# Substitutions in a minibinder against a GST C-terminal domain

A phenylalanine on one of the target's helices is the landmark of this site, and the starting binder gathered side chains from two of its own helices around it. The target is a GST C-terminal domain-containing protein from Zhongshania marina, possibly just one domain of it, and the binder is a 94-residue minibinder. Nothing was measured in a lab: both the structures and the effects of substitutions were computed.

Target sequence: MHYLSLQIINWAGFVERLLFFEQYSHEPYIATLRFWISILKDKQANLSQIEQRMPLGYAALNVMESHLKDRDFFAGNAYSVADIALYAYTHVAEEGEYDLSTYKHIKRWFSRIESQAAYMPIVKI

Starting binder: SKLFQFYLFLEILMTVLKLYSNPDGKVDKEFAKDMMKGVAKMEEKIEGKPPKSFEEYEKKIDKLDKNKDGLVSRKEVKKELKKVKKKVKKKIKQ

Modelled complex:
Amino acid sequence: MHYLSLQIINWAGFVERLLFFEQYSHEPYIATLRFWISILKDKQANLSQIEQRMPLGYAALNVMESHLKDRDFFAGNAYSVADIALYAYTHVAEEGEYDLSTYKHIKRWFSRIESQAAYMPIVKI
Amino acid sequence: SKLFQFYLFLEILMTVLKLYSNPDGKVDKEFAKDMMKGVAKMEEKIEGKPPKSFEEYEKKIDKLDKNKDGLVSRKEVKKELKKVKKKVKKKIKQ
């Protein structure tokens, strides 16, 4: 029970951390605000829901920032699907009017992902 | 909603393509399925097993390979994303 056992343990612990993280609503809240504000362009019609969800998105960003303080990626030391899933909406969170200027560890994490694959931002397309 | 969840799925798939596609903007279809299966498992861990919705998404990835060459392209996903964005916009305005 060497590498497979370690991978299973890390994967199970990772999924539990991600599920706890999703309960704080990173993907639904950040993605939803981006959709209402930048894609639908109807901020006024959703203002009450935006105001309710904005703090929840920041709570999720704070959890991410704290995690990345001592780690390069979300699933241990390895770039994984966890990073891709979180990156997909975090890197464009400012389109939902989230201010990322103080999230230094998240921004370094963007650079690590983008340098790995020469990623082109979704917004550019 | 189920339509909005599919929109989110396509945005993640587009991110996979942007990170991993070859110079032609394409990735191996089975690689894309494996990546999105991992994402689906992370989103549904509370239920303890993959839901039927992942099987539905696998079929939708197969349908994106319109020329049946075993590859999924940024162009194909972007086209589907435009369609789904329009459907979500229409549904919200109703």

That phenylalanine is target F35. Binder helix 1 ran from there past target Y89 to Y79, helix 2 lay against target V81 to A85, and helix 4 covered target F35, I39 and L40. Each mutant was made from the running best and compared with it. All substitutions are in the binder.

## L8A and G38T

L8, in helix 1, packed against target Y89, while G38, in helix 2, only grazed target W11 and V81. This mutant was predicted to bind more weakly, and the starting design stayed.

No reliable pose emerged. Alanine may have left Y89 underpacked, or threonine may have crowded a spot where glycine fitted.

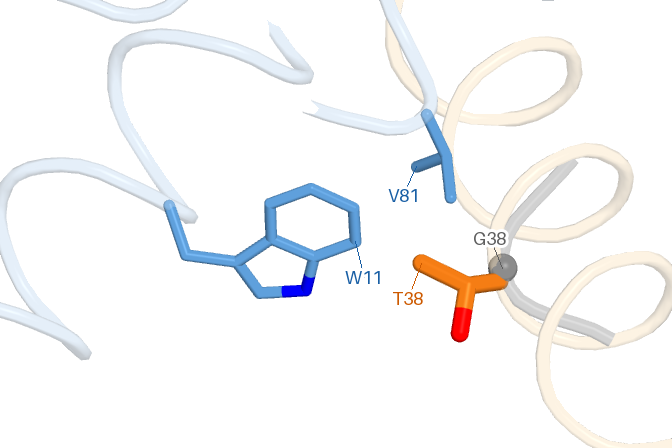
G38T laid onto the earlier pose near target W11 and V81, with the old side chain gray, the new one orange and target residues blue. These views use one predicted model apiece and draw its polar contacts as dashes; a bond that most other predictions lack is treated as absent in the text.

## E47L

E47, in helix 2, had no consistent contact with the target. With leucine there, the binder was predicted to bind more tightly and became the running best.

L47 packed against target Y24 and S25. The pose shifted, and binder M42 traded target V81 for Y24. Replacing an idle charge with a nonpolar side chain probably let this end of the helix settle against an aromatic patch.

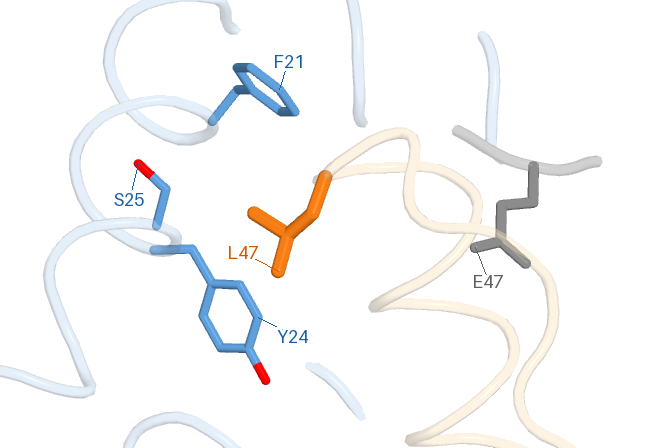
E47L near target F21, Y24 and S25, with the old binder laid onto the new pose.

## L19M and N22Y

Binder L19, late in helix 1, rested on target Y87, I113 and A117. N22, in the following loop, made no lasting contact. Predicted binding was much weaker, so neither substitution was kept.

The complex could not be placed with confidence. Flexible methionine may fill that hydrophobic patch less well than leucine, though tyrosine could also have disturbed the loop.

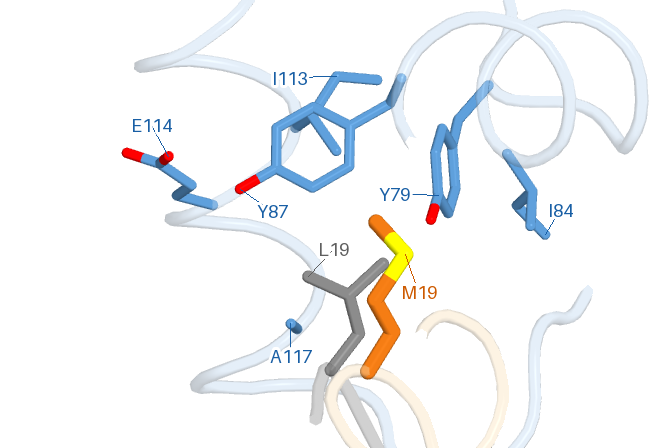
L19M with target residues including Y87, I113 and A117.

## I46V

I46, in helix 2, packed against target F21. The valine mutant was predicted to bind about as tightly, and isoleucine stayed.

V46 touched target W11 and F20 as well as F21. Both side chains are branched and nonpolar, and this aromatic patch seemed to accept either.

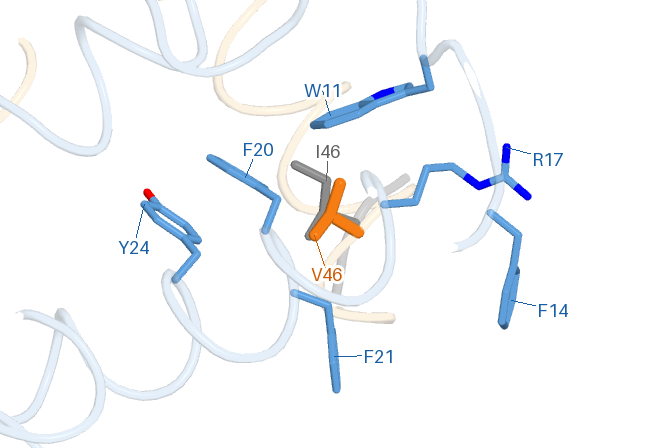
I46V with target residues including W11, F20 and F21.

## L19V and Y20T

Binder L19 sat on target Y87, I113 and A117. Its neighbor Y20 hydrogen-bonded to target Y79 and packed against Y79, I84 and A117. The pair was predicted to bind far more weakly and was dropped.

There was no dependable pose. Both replacements are shorter and beta-branched, so they plausibly lost reach and destabilized the end of the helix.

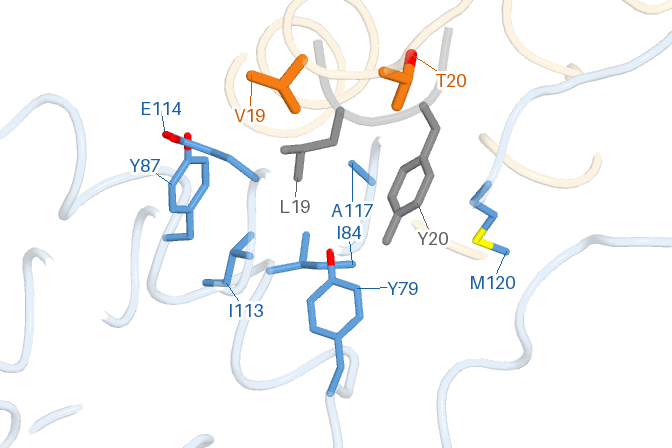
L19V and Y20T laid onto the earlier pose, near target Y79, I84, Y87, I113 and A117.

## L3Y

L3, at the start of helix 1, did not engage the target. Tyrosine left predicted binding essentially unchanged and was not carried forward.

Y3 found no partner either. Elsewhere, binder I46 moved from target F21 to L18, and binder M42 and K89 lost contact with target Y24 and I39, respectively, at no apparent net cost.

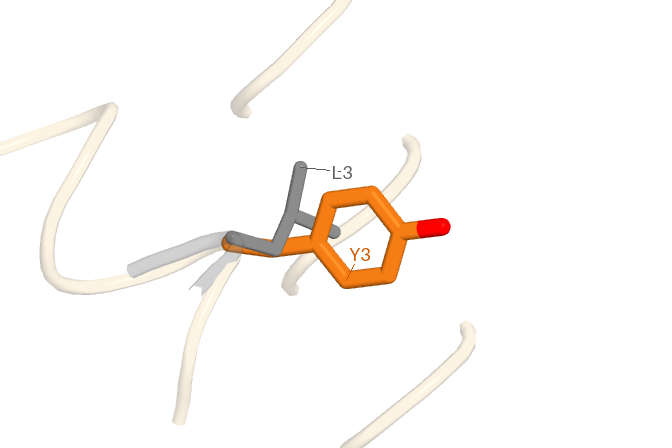
L3Y, with no target residue close enough to be drawn.

## I12T, V27K and F31H

I12, in helix 1, packed against target Y89. Neither V27, in a strand, nor F31, in helix 2, touched the target consistently. Together these substitutions were predicted to weaken binding sharply, and all were discarded.

No trustworthy pose came out. Each swapped a hydrophobic side chain for a more polar one, which could have cost packing at Y89 or within the binder itself.

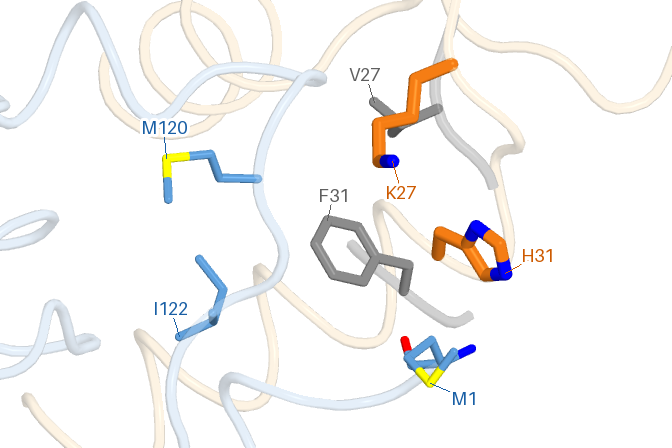
F31H and V27K with target M1, M120 and I122.

## T15M, Y20F and F31M

T15, in helix 1, lay against target Y87 and A88. Y20 hydrogen-bonded to target Y79 and packed on Y79, I84 and A117, while F31 had no regular partner. This mutant was predicted to bind much more weakly, leaving the running best in place.

Its pose was uncertain. Phenylalanine lacks the hydroxyl that tyrosine offers for hydrogen bonding, and methionine may be too long for position 15, but the substitutions were not tested separately.

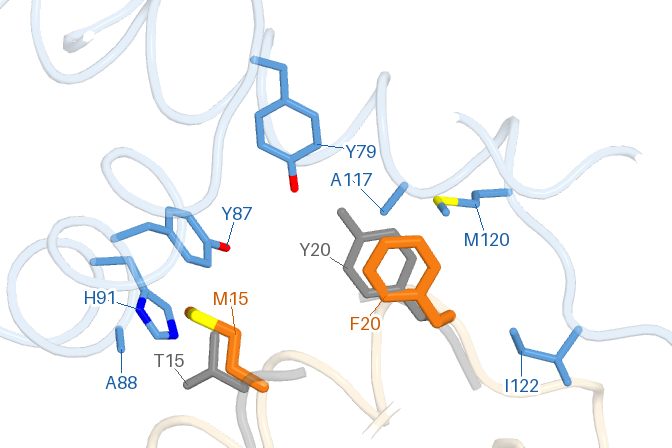
Y20F and T15M laid onto the earlier pose, near target Y79, Y87, A88 and A117.

## D28E, M35I and M42F

D28, in the strand, had no stable target contact. In helix 2, M35 packed against target L6 and I84, and M42 against target W11, Y24 and A82. The triple mutant was predicted to bind more tightly and took over as the running best.

E28 remained out of contact, I35 kept target I84, and F42 lay on target A82, A85, L86 and I125. In the shifted pose, binder K49 formed a salt bridge with target E27, although binder E43 also came near that like charge and binder I46 left target F21. Small alanines leave room for a flat ring, so F42 is a plausible contributor, but the gain belongs to the set.

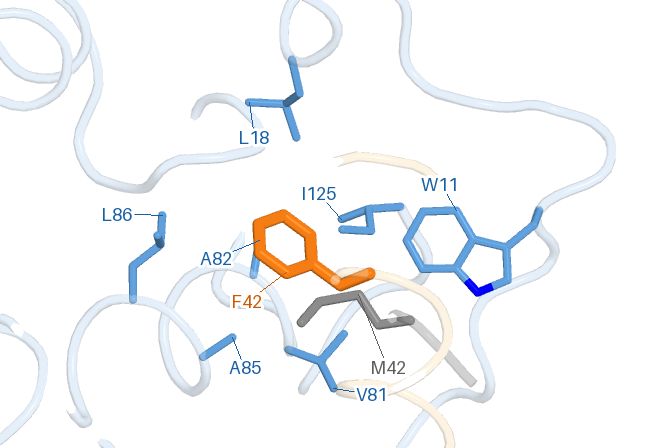
M42F with target residues including A82, A85, L86 and I125.

## F4Y and F42Q

F4, in helix 1, packed against target F35, and F42 covered target A82, A85, L86 and I125. Much weaker binding was predicted, and both phenylalanines stayed.

Y4 still touched target F35, but Q42 left its patch for target L19. As the pose moved, binder L47 picked up target Q23, binder V39 lost target A85, and the salt bridge to target E27 broke. A polar amide probably suits the hydrophobic patch poorly, though F4Y may have contributed.

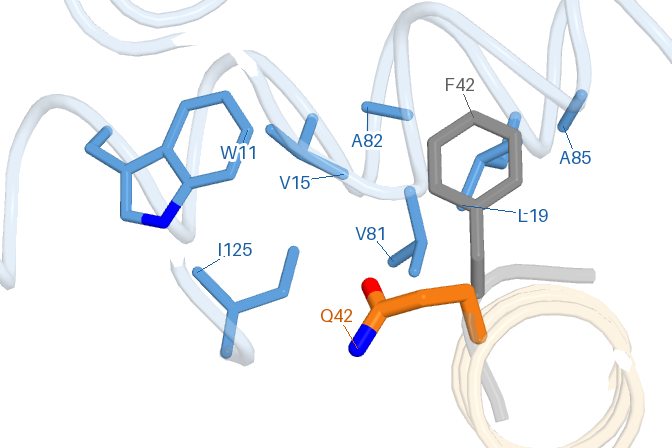
F42Q with target residues including L19, A82, A85 and I125.

## I35Y and L47N

I35 packed against target I84, whereas L47 now only brushed target F21 and S25. This mutant was predicted to bind far more weakly and was set aside.

It had no well-defined pose. Tyrosine may be too bulky where methionine and isoleucine fitted, and asparagine is both polar and a poor helix former.

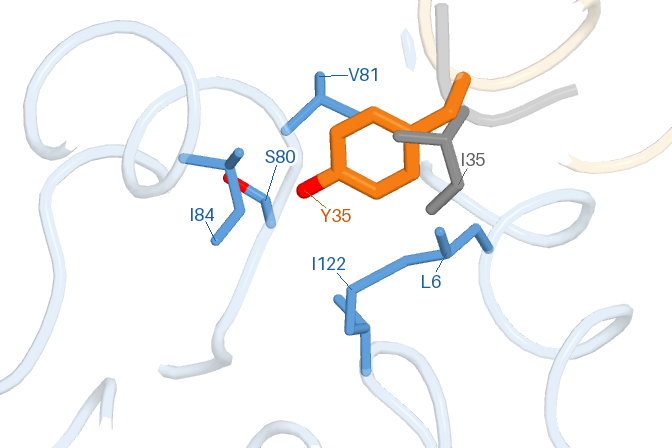
I35Y with target residues including V81, I84 and I122.

## L64M

L64, in helix 3, made no persistent contact with the target. Predicted binding fell steeply with methionine, so leucine was retained.

M64 did not touch the target either, yet the binder took a different pose. The contacts do not explain this result; altered packing inside the binder is only a guess.

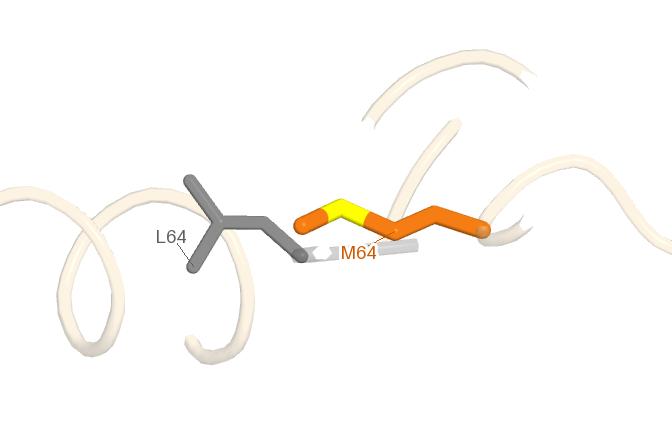
L64M with the old binder laid onto the new pose and no target residue close enough to be drawn.

## E11Q

E11, in helix 1, formed a salt bridge with target R34. The glutamine mutant was predicted to bind much more weakly and was not kept.

Q11 packed against target Y89 instead. The pose shifted, taking binder K49 and E43 away from target E27. Glutamine is nearly glutamate's size but uncharged, so this single substitution suggests that the charge pairing with R34 helped hold the binder in register.

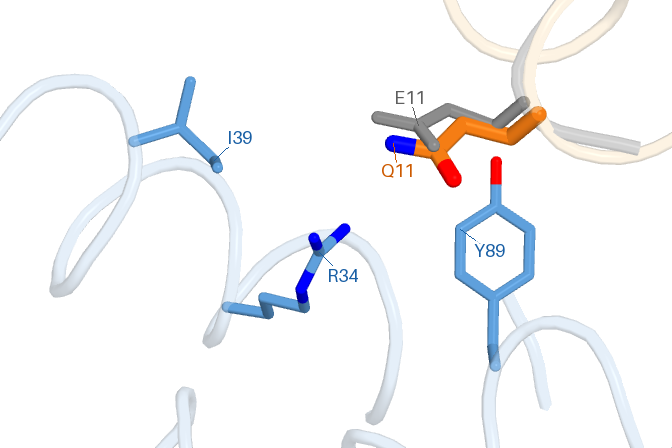
E11Q with target R34, I39 and Y89.

## F4W and G48R

F4 rested on target F35, and G48, in the loop after helix 2, had no steady partner. The double mutant was predicted to bind more tightly, making it the running best.

W4 spread across target A31, T32 and F35, while R48 made no consistent contact. Binder I46 gained target V15, and binder K89 gained target F35. The larger indole ring probably covered more of this helix face, but an indirect effect of R48 cannot be excluded.

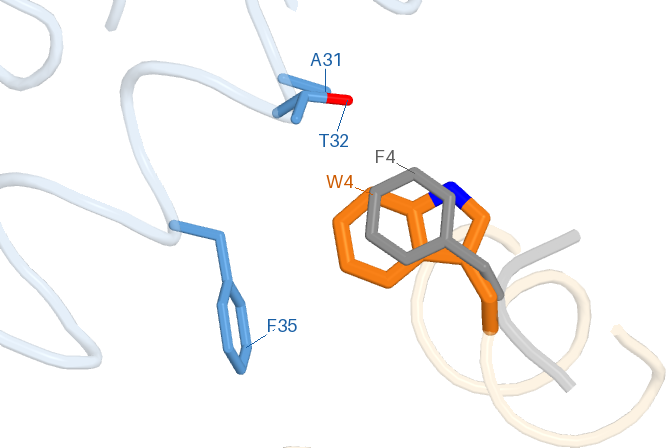
F4W with target A31, T32 and F35.

## I46V on the updated background

I46 now packed against target W11 and V15. Valine was predicted to bind about equally well, so the running best stood.

V46 touched target W11, F14 and L18, and binder F31 picked up target L4. As before, the shorter side chain found other hydrophobic partners, suggesting a forgiving surface.

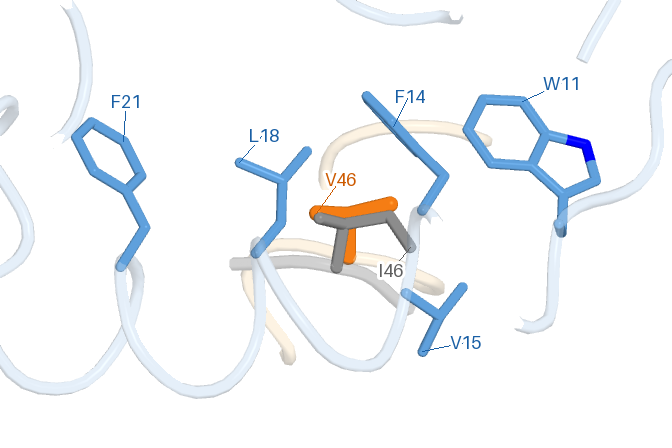
I46V with target W11, F14, V15, L18 and F21.

## Y7E, F42V and I46F

Y7, in helix 1, hydrogen-bonded to target R34 and packed against target F35. F42 lay on target A82, A85 and L86, and I46 on target W11 and V15. This combination was predicted to bind far more weakly and was rejected.

No credible pose remained. Glutamate might pair with R34 but cannot replace a ring against F35. Valine may also have underfilled position 42, or phenylalanine crowded position 46.

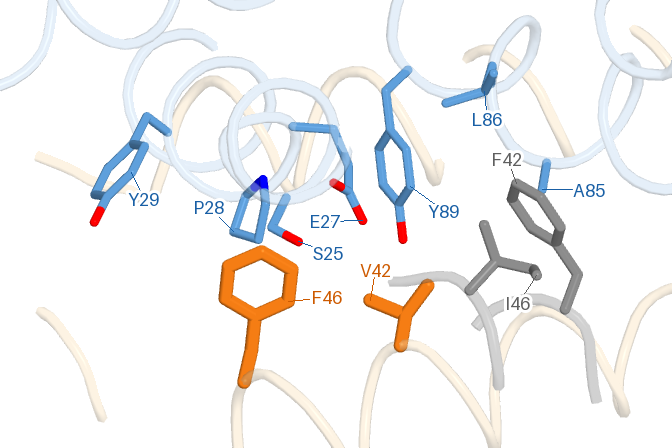
F42V and I46F laid onto the earlier pose, with target residues including A85, L86 and Y89.

## What the predictions favor for this target

The overall best carried F4W, D28E, M35I, M42F, E47L and G48R. It was predicted to bind far more tightly than the start, with a confidently modelled interface.

Final binder: SKLWQFYLFLEILMTVLKLYSNPDGKVEKEFAKDIMKGVAKFEEKILRKPPKSFEEYEKKIDKLDKNKDGLVSRKEVKKELKKVKKKVKKKIKQ

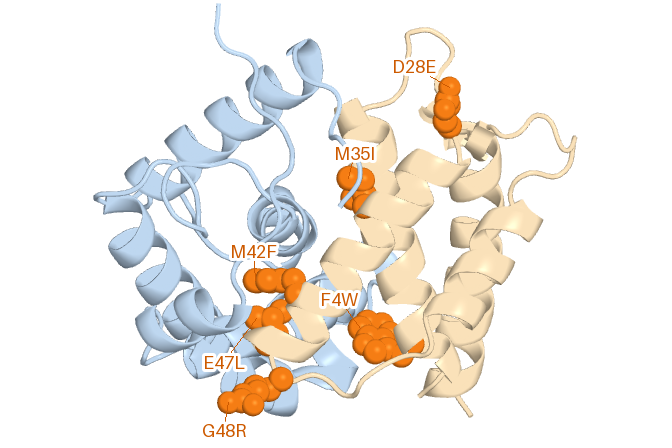
The whole final complex, with the target pale blue, the binder pale orange and side chains that differ from the start as orange spheres.

The predictions favor a largely hydrophobic interface pinned by a few polar contacts. Around target F35, that meant aromatic W4 and Y7 from binder helix 1, backed by V88, K89 and I92 from helix 4. The clearest charge preference was an acid at binder position 11, facing target R34. Binder K49 also paired with target E27, but was never substituted.

Along helix 1, the favored design kept aliphatic L8 and I12 against target Y89, compact T15 against target Y87 and A88, L19 on target Y87, I113 and A117, and Y20 hydrogen-bonded to target Y79. These positions were changed only in combinations, so their individual importance is uncertain.

On helix 2, the predictions favor isoleucine at 35 against target I84, phenylalanine at 42 over target A82, A85 and L86, and isoleucine or valine at 46 near target W11. Leucine beat glutamate at 47, although it had no firm contact in the final pose.

They argue against neutralizing binder E11, against shrinking the hydrophobic contact residues of helix 1 or position 42 or making them polar, and against assuming that a residue away from the target, such as binder L64, is free to change.